The site on this phosphoribulokinase/uridine kinase domain-containing protein from Pseudomonadota posed a problem of mixed chemistry: its helices expose leucine and valine beside glutamate, threonine and asparagine. A binder has to cover the greasy patches without stranding their polar neighbors away from water. Every structure and binding effect described here was computed by prediction, and none was measured.

Target sequence: MIEKDVERVCDLISSRRQVGGRTIVAIAGPPASGKSTLARLVVRSLNTQQDSAVPHATLVPMDGYHLDNRQLEARGSLARKGAPETFDAVGFCTAIKGLRSAEHEVFHPKFDRQLDMSIANAIAVHPETPIVVVEGNYLLMDDDPWRSLADVFTVSVFVSPTLEELVSRLQQRWIKHGFDPETALDRTTTNDLPNAELVIGNSRKADLTLNQNYTELGTHHVF

Starting minibinder: MTLHEQAMQELLDLLIEFYLKRLGIYLRNKREGGTQAELDAEIDPLHAEYKRRVRAIMEKYERMS

The 65-residue binder laid its first helix along the site, with support from its second. Below, residues numbered above 160 are the target's and all others the binder's. Each variant was compared with the parent sequence, the best design up to that point.

## F18→Y and L20→H

In the first helix, F18 rested on target T189 and L20 on target L163. Predicted binding improved relative to the parent sequence, and both mutations were carried forward. The new residues kept the same partners, while binder Y19 gained a hydrogen bond to the L193 backbone. More polar side chains may suit these partly exposed positions, but neither mutation could be credited alone.

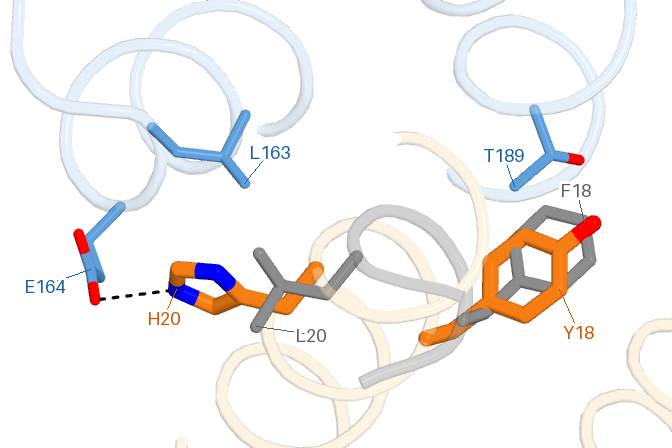
F18→Y and L20→H, with old side chains gray, new ones orange, and target L163, E164 and T189 blue. Dashes in these pictures mark polar contacts in a single prediction; the text goes by what most predictions agree on, which may be fewer bonds.

## A7→M

A7, early in the first helix, had no steady contact with the target. Methionine was predicted to be a probable wash and was not kept. It only grazed P181, suggesting a peripheral position. Elsewhere, binder M58 reached E182 and K51 lost its salt bridge to D186.

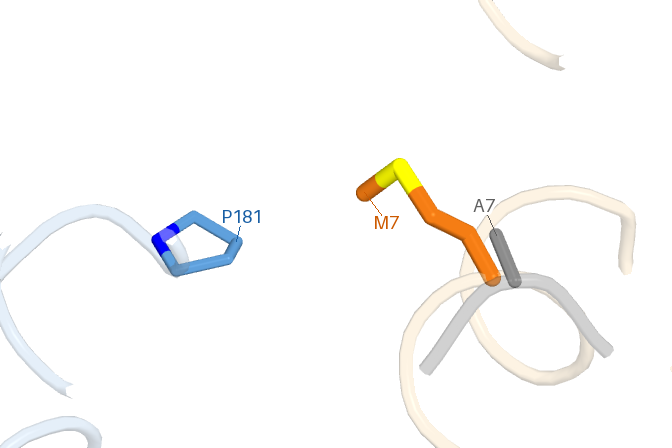
A7→M beside target P181.

## Y26→E

Y26, in the first helix, lay against target E197 and hydrogen-bonded to N202. The model indicated greatly impaired binding, so tyrosine stayed. The variant could not be placed reliably. Replacing a ring with a negative charge beside E197 plausibly traded packing for repulsion.

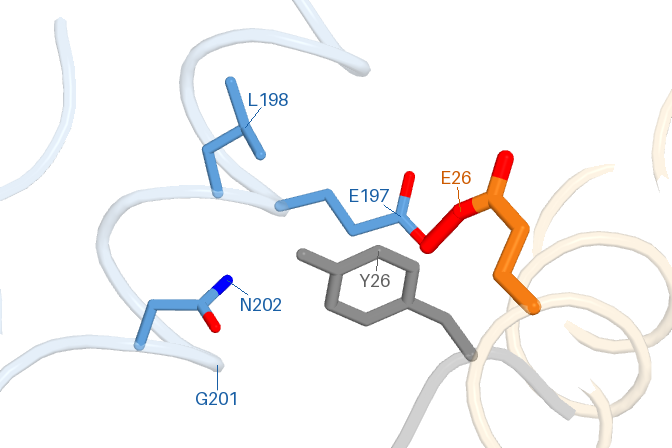
Y26→E with target E197, L198, G201 and N202.

## I16→K and L23→K

Along the first helix, I16 touched target E164 and V167, and L23 touched L163 and E197. Predicted binding weakened sharply relative to the parent sequence, which was retained. No dependable binding arrangement emerged. Despite the nearby glutamates, burying charge against nonpolar surface was probably costly, though either lysine could have been responsible.

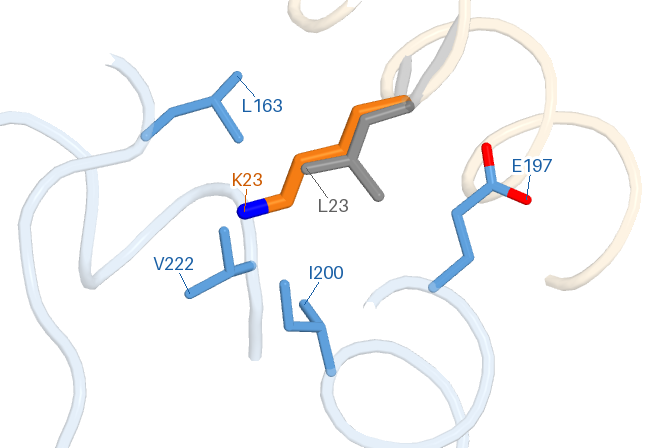
L23→K, overlaid on the parent's pose, near target L163, E197 and I200.

## Y19→M and R22→K

Midway along the first helix, Y19 contacted target L163, V167, L193 and E197, hydrogen-bonding to the backbone of the last two. R22 formed a salt bridge with E197. The prediction was a probable large impairment, and the pair was dropped. With no trustworthy complex to inspect, altered packing at 19 could not be separated from lysine's shorter reach at 22.

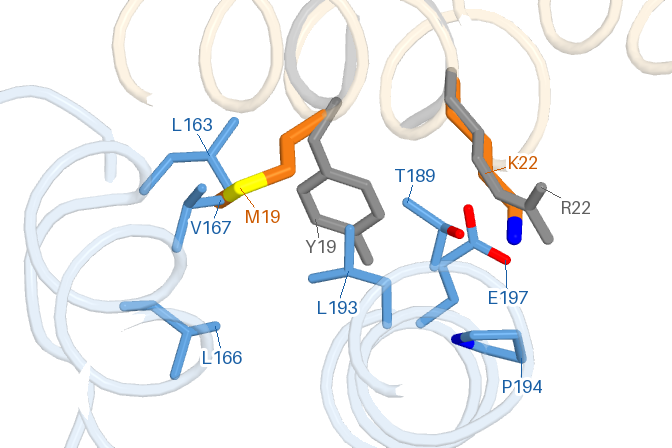
Y19→M and R22→K, overlaid on the parent's pose, near target L163, V167, L193 and E197.

## L15→K and Y18→N

In the first helix, L15 covered target V167 and L185, and Y18 lay on T189. Modelled binding was severely impaired, and neither mutation was kept. The binder's placement became uncertain. A charge between hydrophobic residues was a likely cause, but losing the ring at 18 may also have mattered.

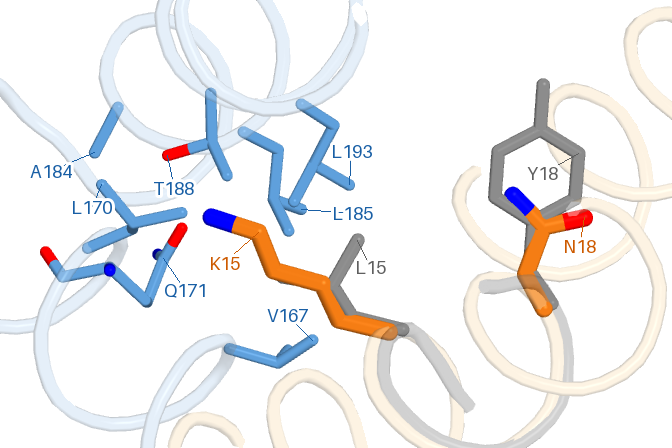
L15→K and Y18→N, overlaid on the parent's pose, near target V167, L185, T188 and L193.

## L23→M

L23 sat against target L163 and E197. Predicted binding was essentially unchanged relative to the parent sequence, so leucine remained. Methionine preserved both contacts and also reached I200, suggesting that another flexible nonpolar chain could do the same job.

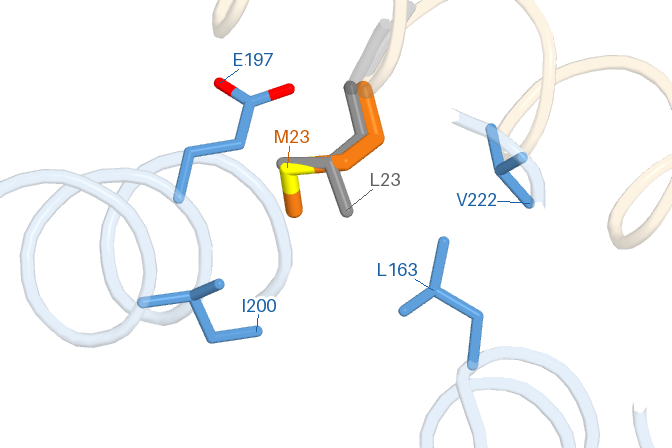
L23→M with target L163, E197 and I200.

## K30→L

Late in the first helix, K30 lay across target G201 and N202 and hydrogen-bonded to the latter. Leucine was computed to be a probable impairment and was set aside. It touched only G201, and binder Y19 lost its bond to the L193 backbone. Leucine's inability to hydrogen-bond with N202 offered the simplest explanation.

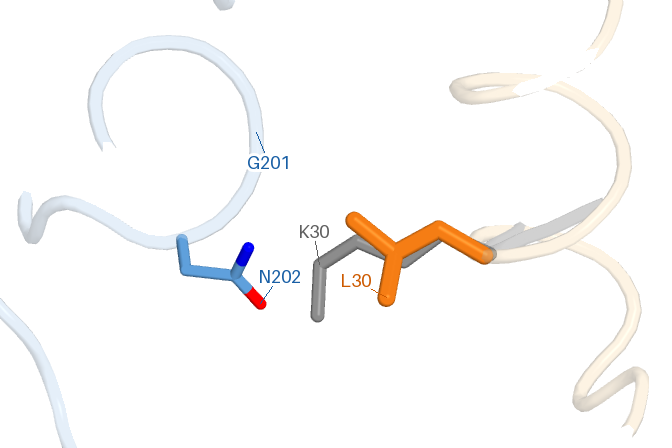
K30→L beside target G201 and N202.

## I16→H and K51→H

I16 met target E164 and V167, while K51, in the second helix, paired with the charge of D186. The model returned much poorer binding, and the parent sequence stood. No reliable pose was found. Histidine may have fitted badly in isoleucine's space or failed to sustain the salt bridge; the two effects were not separated.

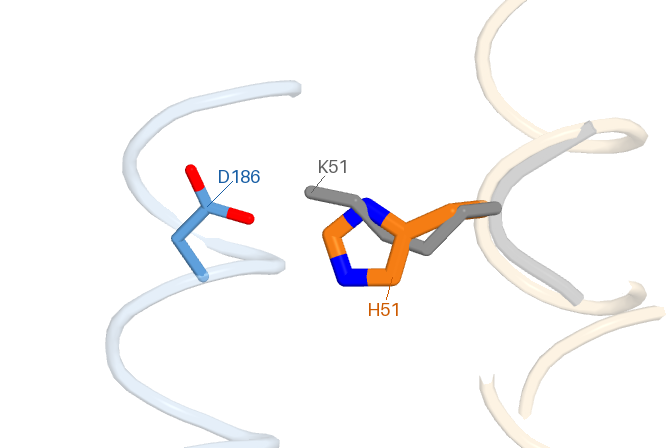
K51→H, overlaid on the parent's pose, beside target D186.

## L27→Y and K30→H

L27, in the first helix, only brushed target G201, whereas K30 contacted G201 and bonded to N202. Predicted binding fell far below that of the parent sequence, and both mutations were discarded. The complex was too uncertain to interpret. Crowding by tyrosine and histidine's short reach toward N202 were both possible causes.

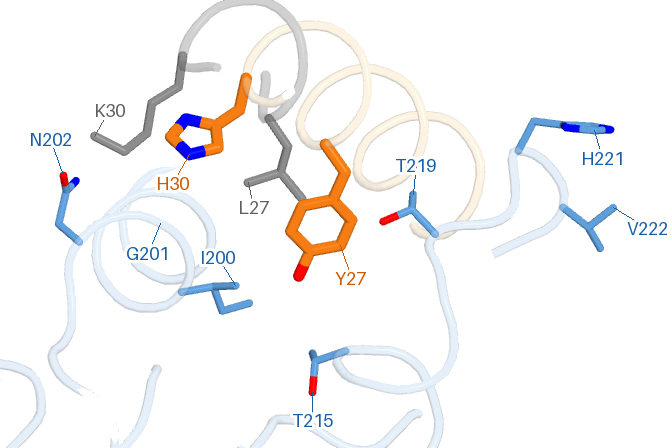
L27→Y and K30→H near target I200, G201 and N202.

## Y26→S

Y26 supplied a ring against target E197 and a hydrogen bond to N202. Serine was predicted to be a probable major impairment and was not adopted. It touched and hydrogen-bonded to E197 but lost N202. Contacts also shifted farther away, with binder M8 leaving I175 and P181 as L11 and M58 met P181. A hydroxyl apparently did not suffice without tyrosine's length and surface.

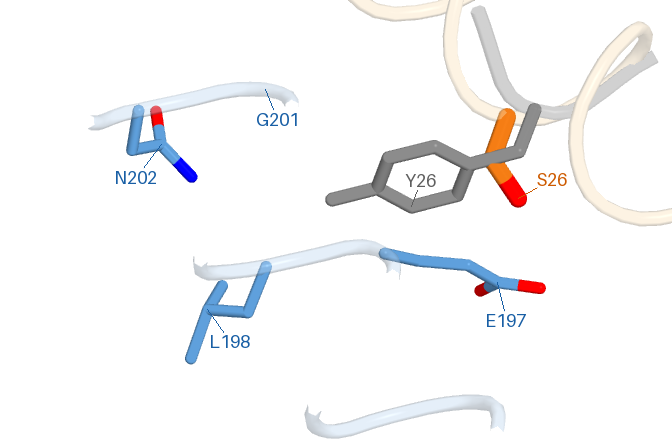
Y26→S with target E197, L198, G201 and N202.

## L12→V

L12, in the first helix, leaned on target S168. The model showed binding largely unaltered, and leucine was retained. Valine made only a glancing contact with Q171, and binder K51 lost its salt bridge to D186. Neither that bridge nor the S168 contact seemed to contribute much.

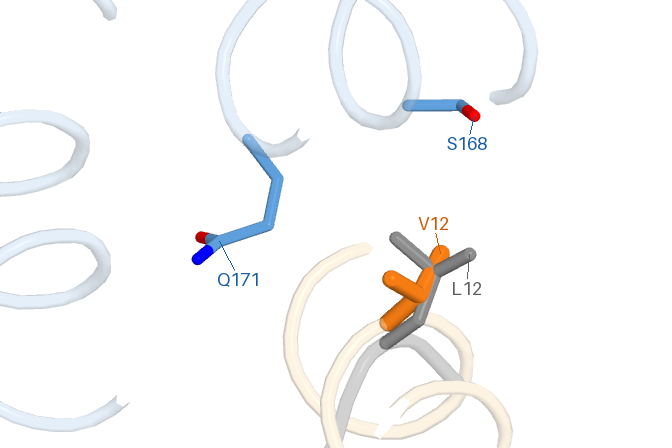
L12→V beside target S168 and Q171.

## Y50→F

From the second helix, Y50 rested on target T189. Predicted binding improved relative to the parent sequence, and the mutation was carried forward. F50 contacted L185 as well as T189, and binder L11 reached P181, although Y19 lost its L193 backbone bond and its packing on E197. Removing the hydroxyl probably let the ring settle onto nonpolar surface.

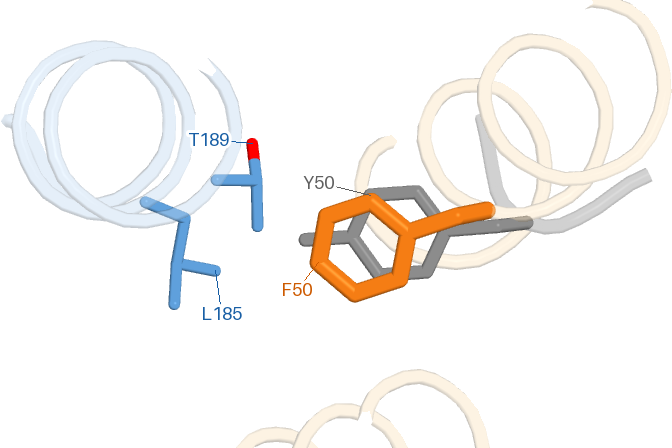
Y50→F with target L185 and T189.

## K30→R

In the new parent sequence, K30 still hydrogen-bonded to target N202. Arginine came out as a probable wash in the prediction, so lysine stayed. R30 made the same bond, consistent with a position served by either long hydrogen-bond donor.

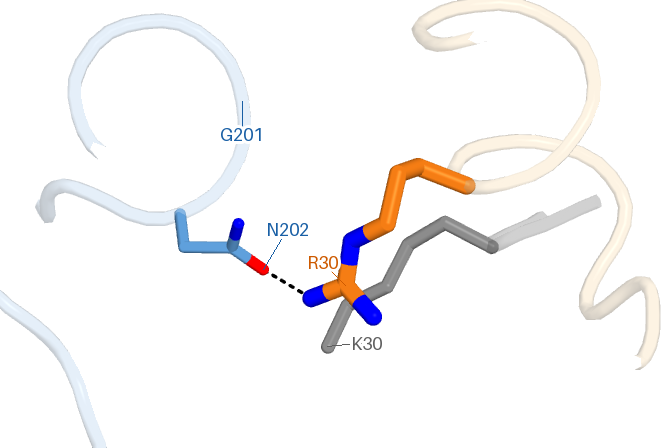
K30→R beside target G201 and N202.

## M58→Y

M58, late in the second helix, touched target P181 and E182. Modelled binding was impaired, and the mutation was dropped. Tyrosine kept only P181, while binder H20 picked up L217. A rigid ring may have followed this surface less well than flexible methionine.

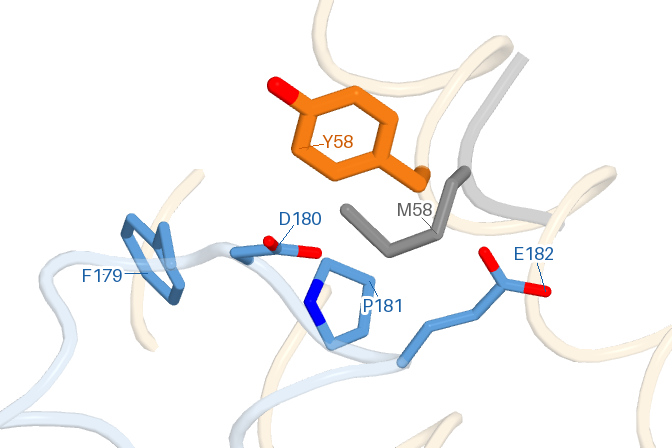
M58→Y near target F179, D180, P181 and E182.

## Y19→I

Y19 now sat among target L163, L166 and L193. Predicted binding was about level with the parent sequence, which was kept. Isoleucine contacted L163, V167 and L193, implying that this hydrophobic patch required neither a ring nor a hydroxyl.

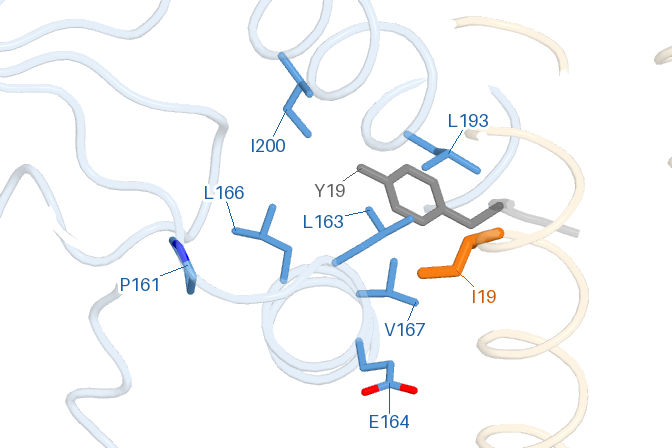
Y19→I among target L163, L166, V167 and L193.

## Y19→A

This mutation cut the side chain facing target L163, L166 and L193 down to a methyl group. The prediction was a probable large improvement, and alanine entered the parent sequence. A19 still touched L163 and L193; binder L15 gained T188, and L11 lost P181. A small residue probably let the helix seat more closely than tyrosine or isoleucine allowed.

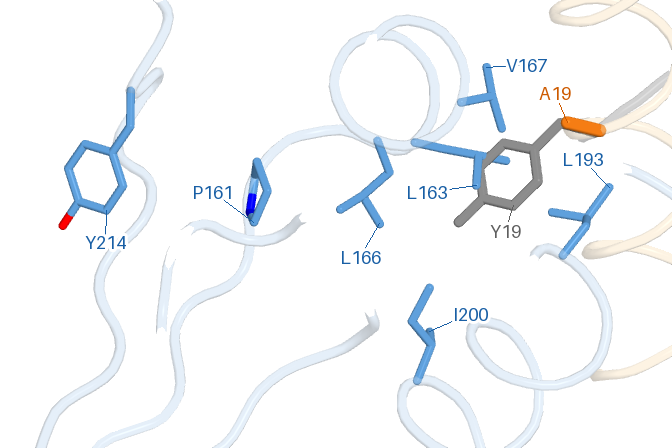
Y19→A among target L163, L166, V167 and L193.

## I16→Y

I16 lay against target E164. The model gave strongly impaired binding for tyrosine, so isoleucine remained. The binder adopted a different pose, with Y16 on V167 and L193, suggesting that the original arrangement could not accommodate the ring.

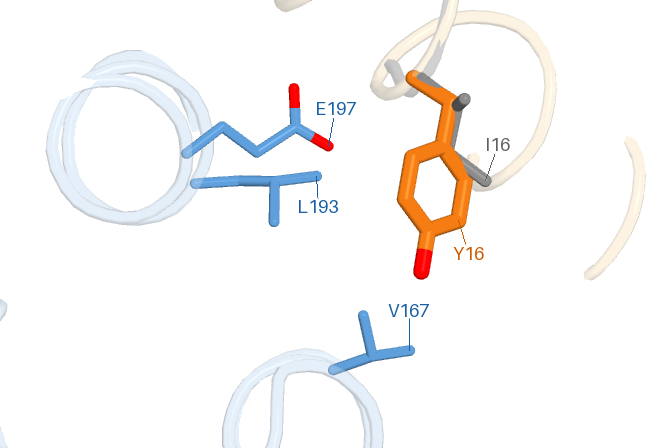
I16→Y, with the parent binder overlaid on the new pose, near target V167, L193 and E197.

The best design overall carried F18→Y, Y19→A, L20→H and Y50→F. Its predicted binding was far better than that of the start, and its interface was modelled with confidence.

Final sequence: MTLHEQAMQELLDLLIEYAHKRLGIYLRNKREGGTQAELDAEIDPLHAEFKRRVRAIMEKYERMS

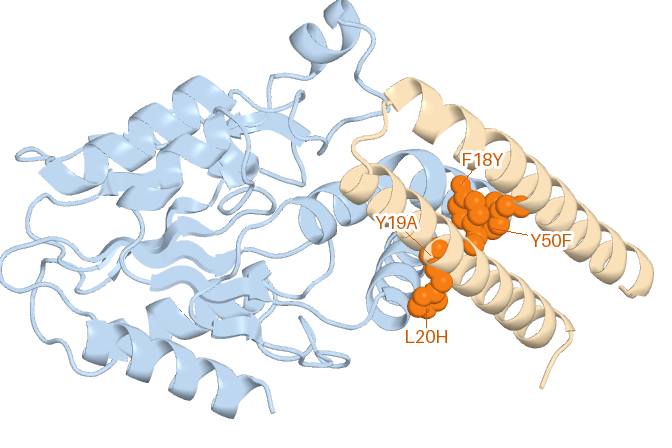
The whole final complex, with the target pale blue, the binder pale orange, and side chains that differ from the start as orange spheres.

The predictions favored a helix fitted closely to the target's hydrophobic surface. The clearest preferences were a small residue, alanine, at binder position 19 against L163 and L193, and phenylalanine over tyrosine at 50 against L185 and T189. Aliphatic residues at 15, 16 and 23 flanked this core, with methionine tolerated at 23. Y18 and H20 were favored as a pair.

At the polar end, the predictions favored tyrosine at 26, spanning E197 and N202, and lysine or arginine at 30 to bond with N202. R22 kept its salt bridge to E197, though it was never tested alone. Positions 7 and 12 appeared permissive.

The changes to avoid, as modelled, were a small or acidic residue at 26, leucine at 30, and tyrosine at 16 or 58. Lysine at 15, 16 or 23 also looked unfavorable, although that evidence came only from paired mutations.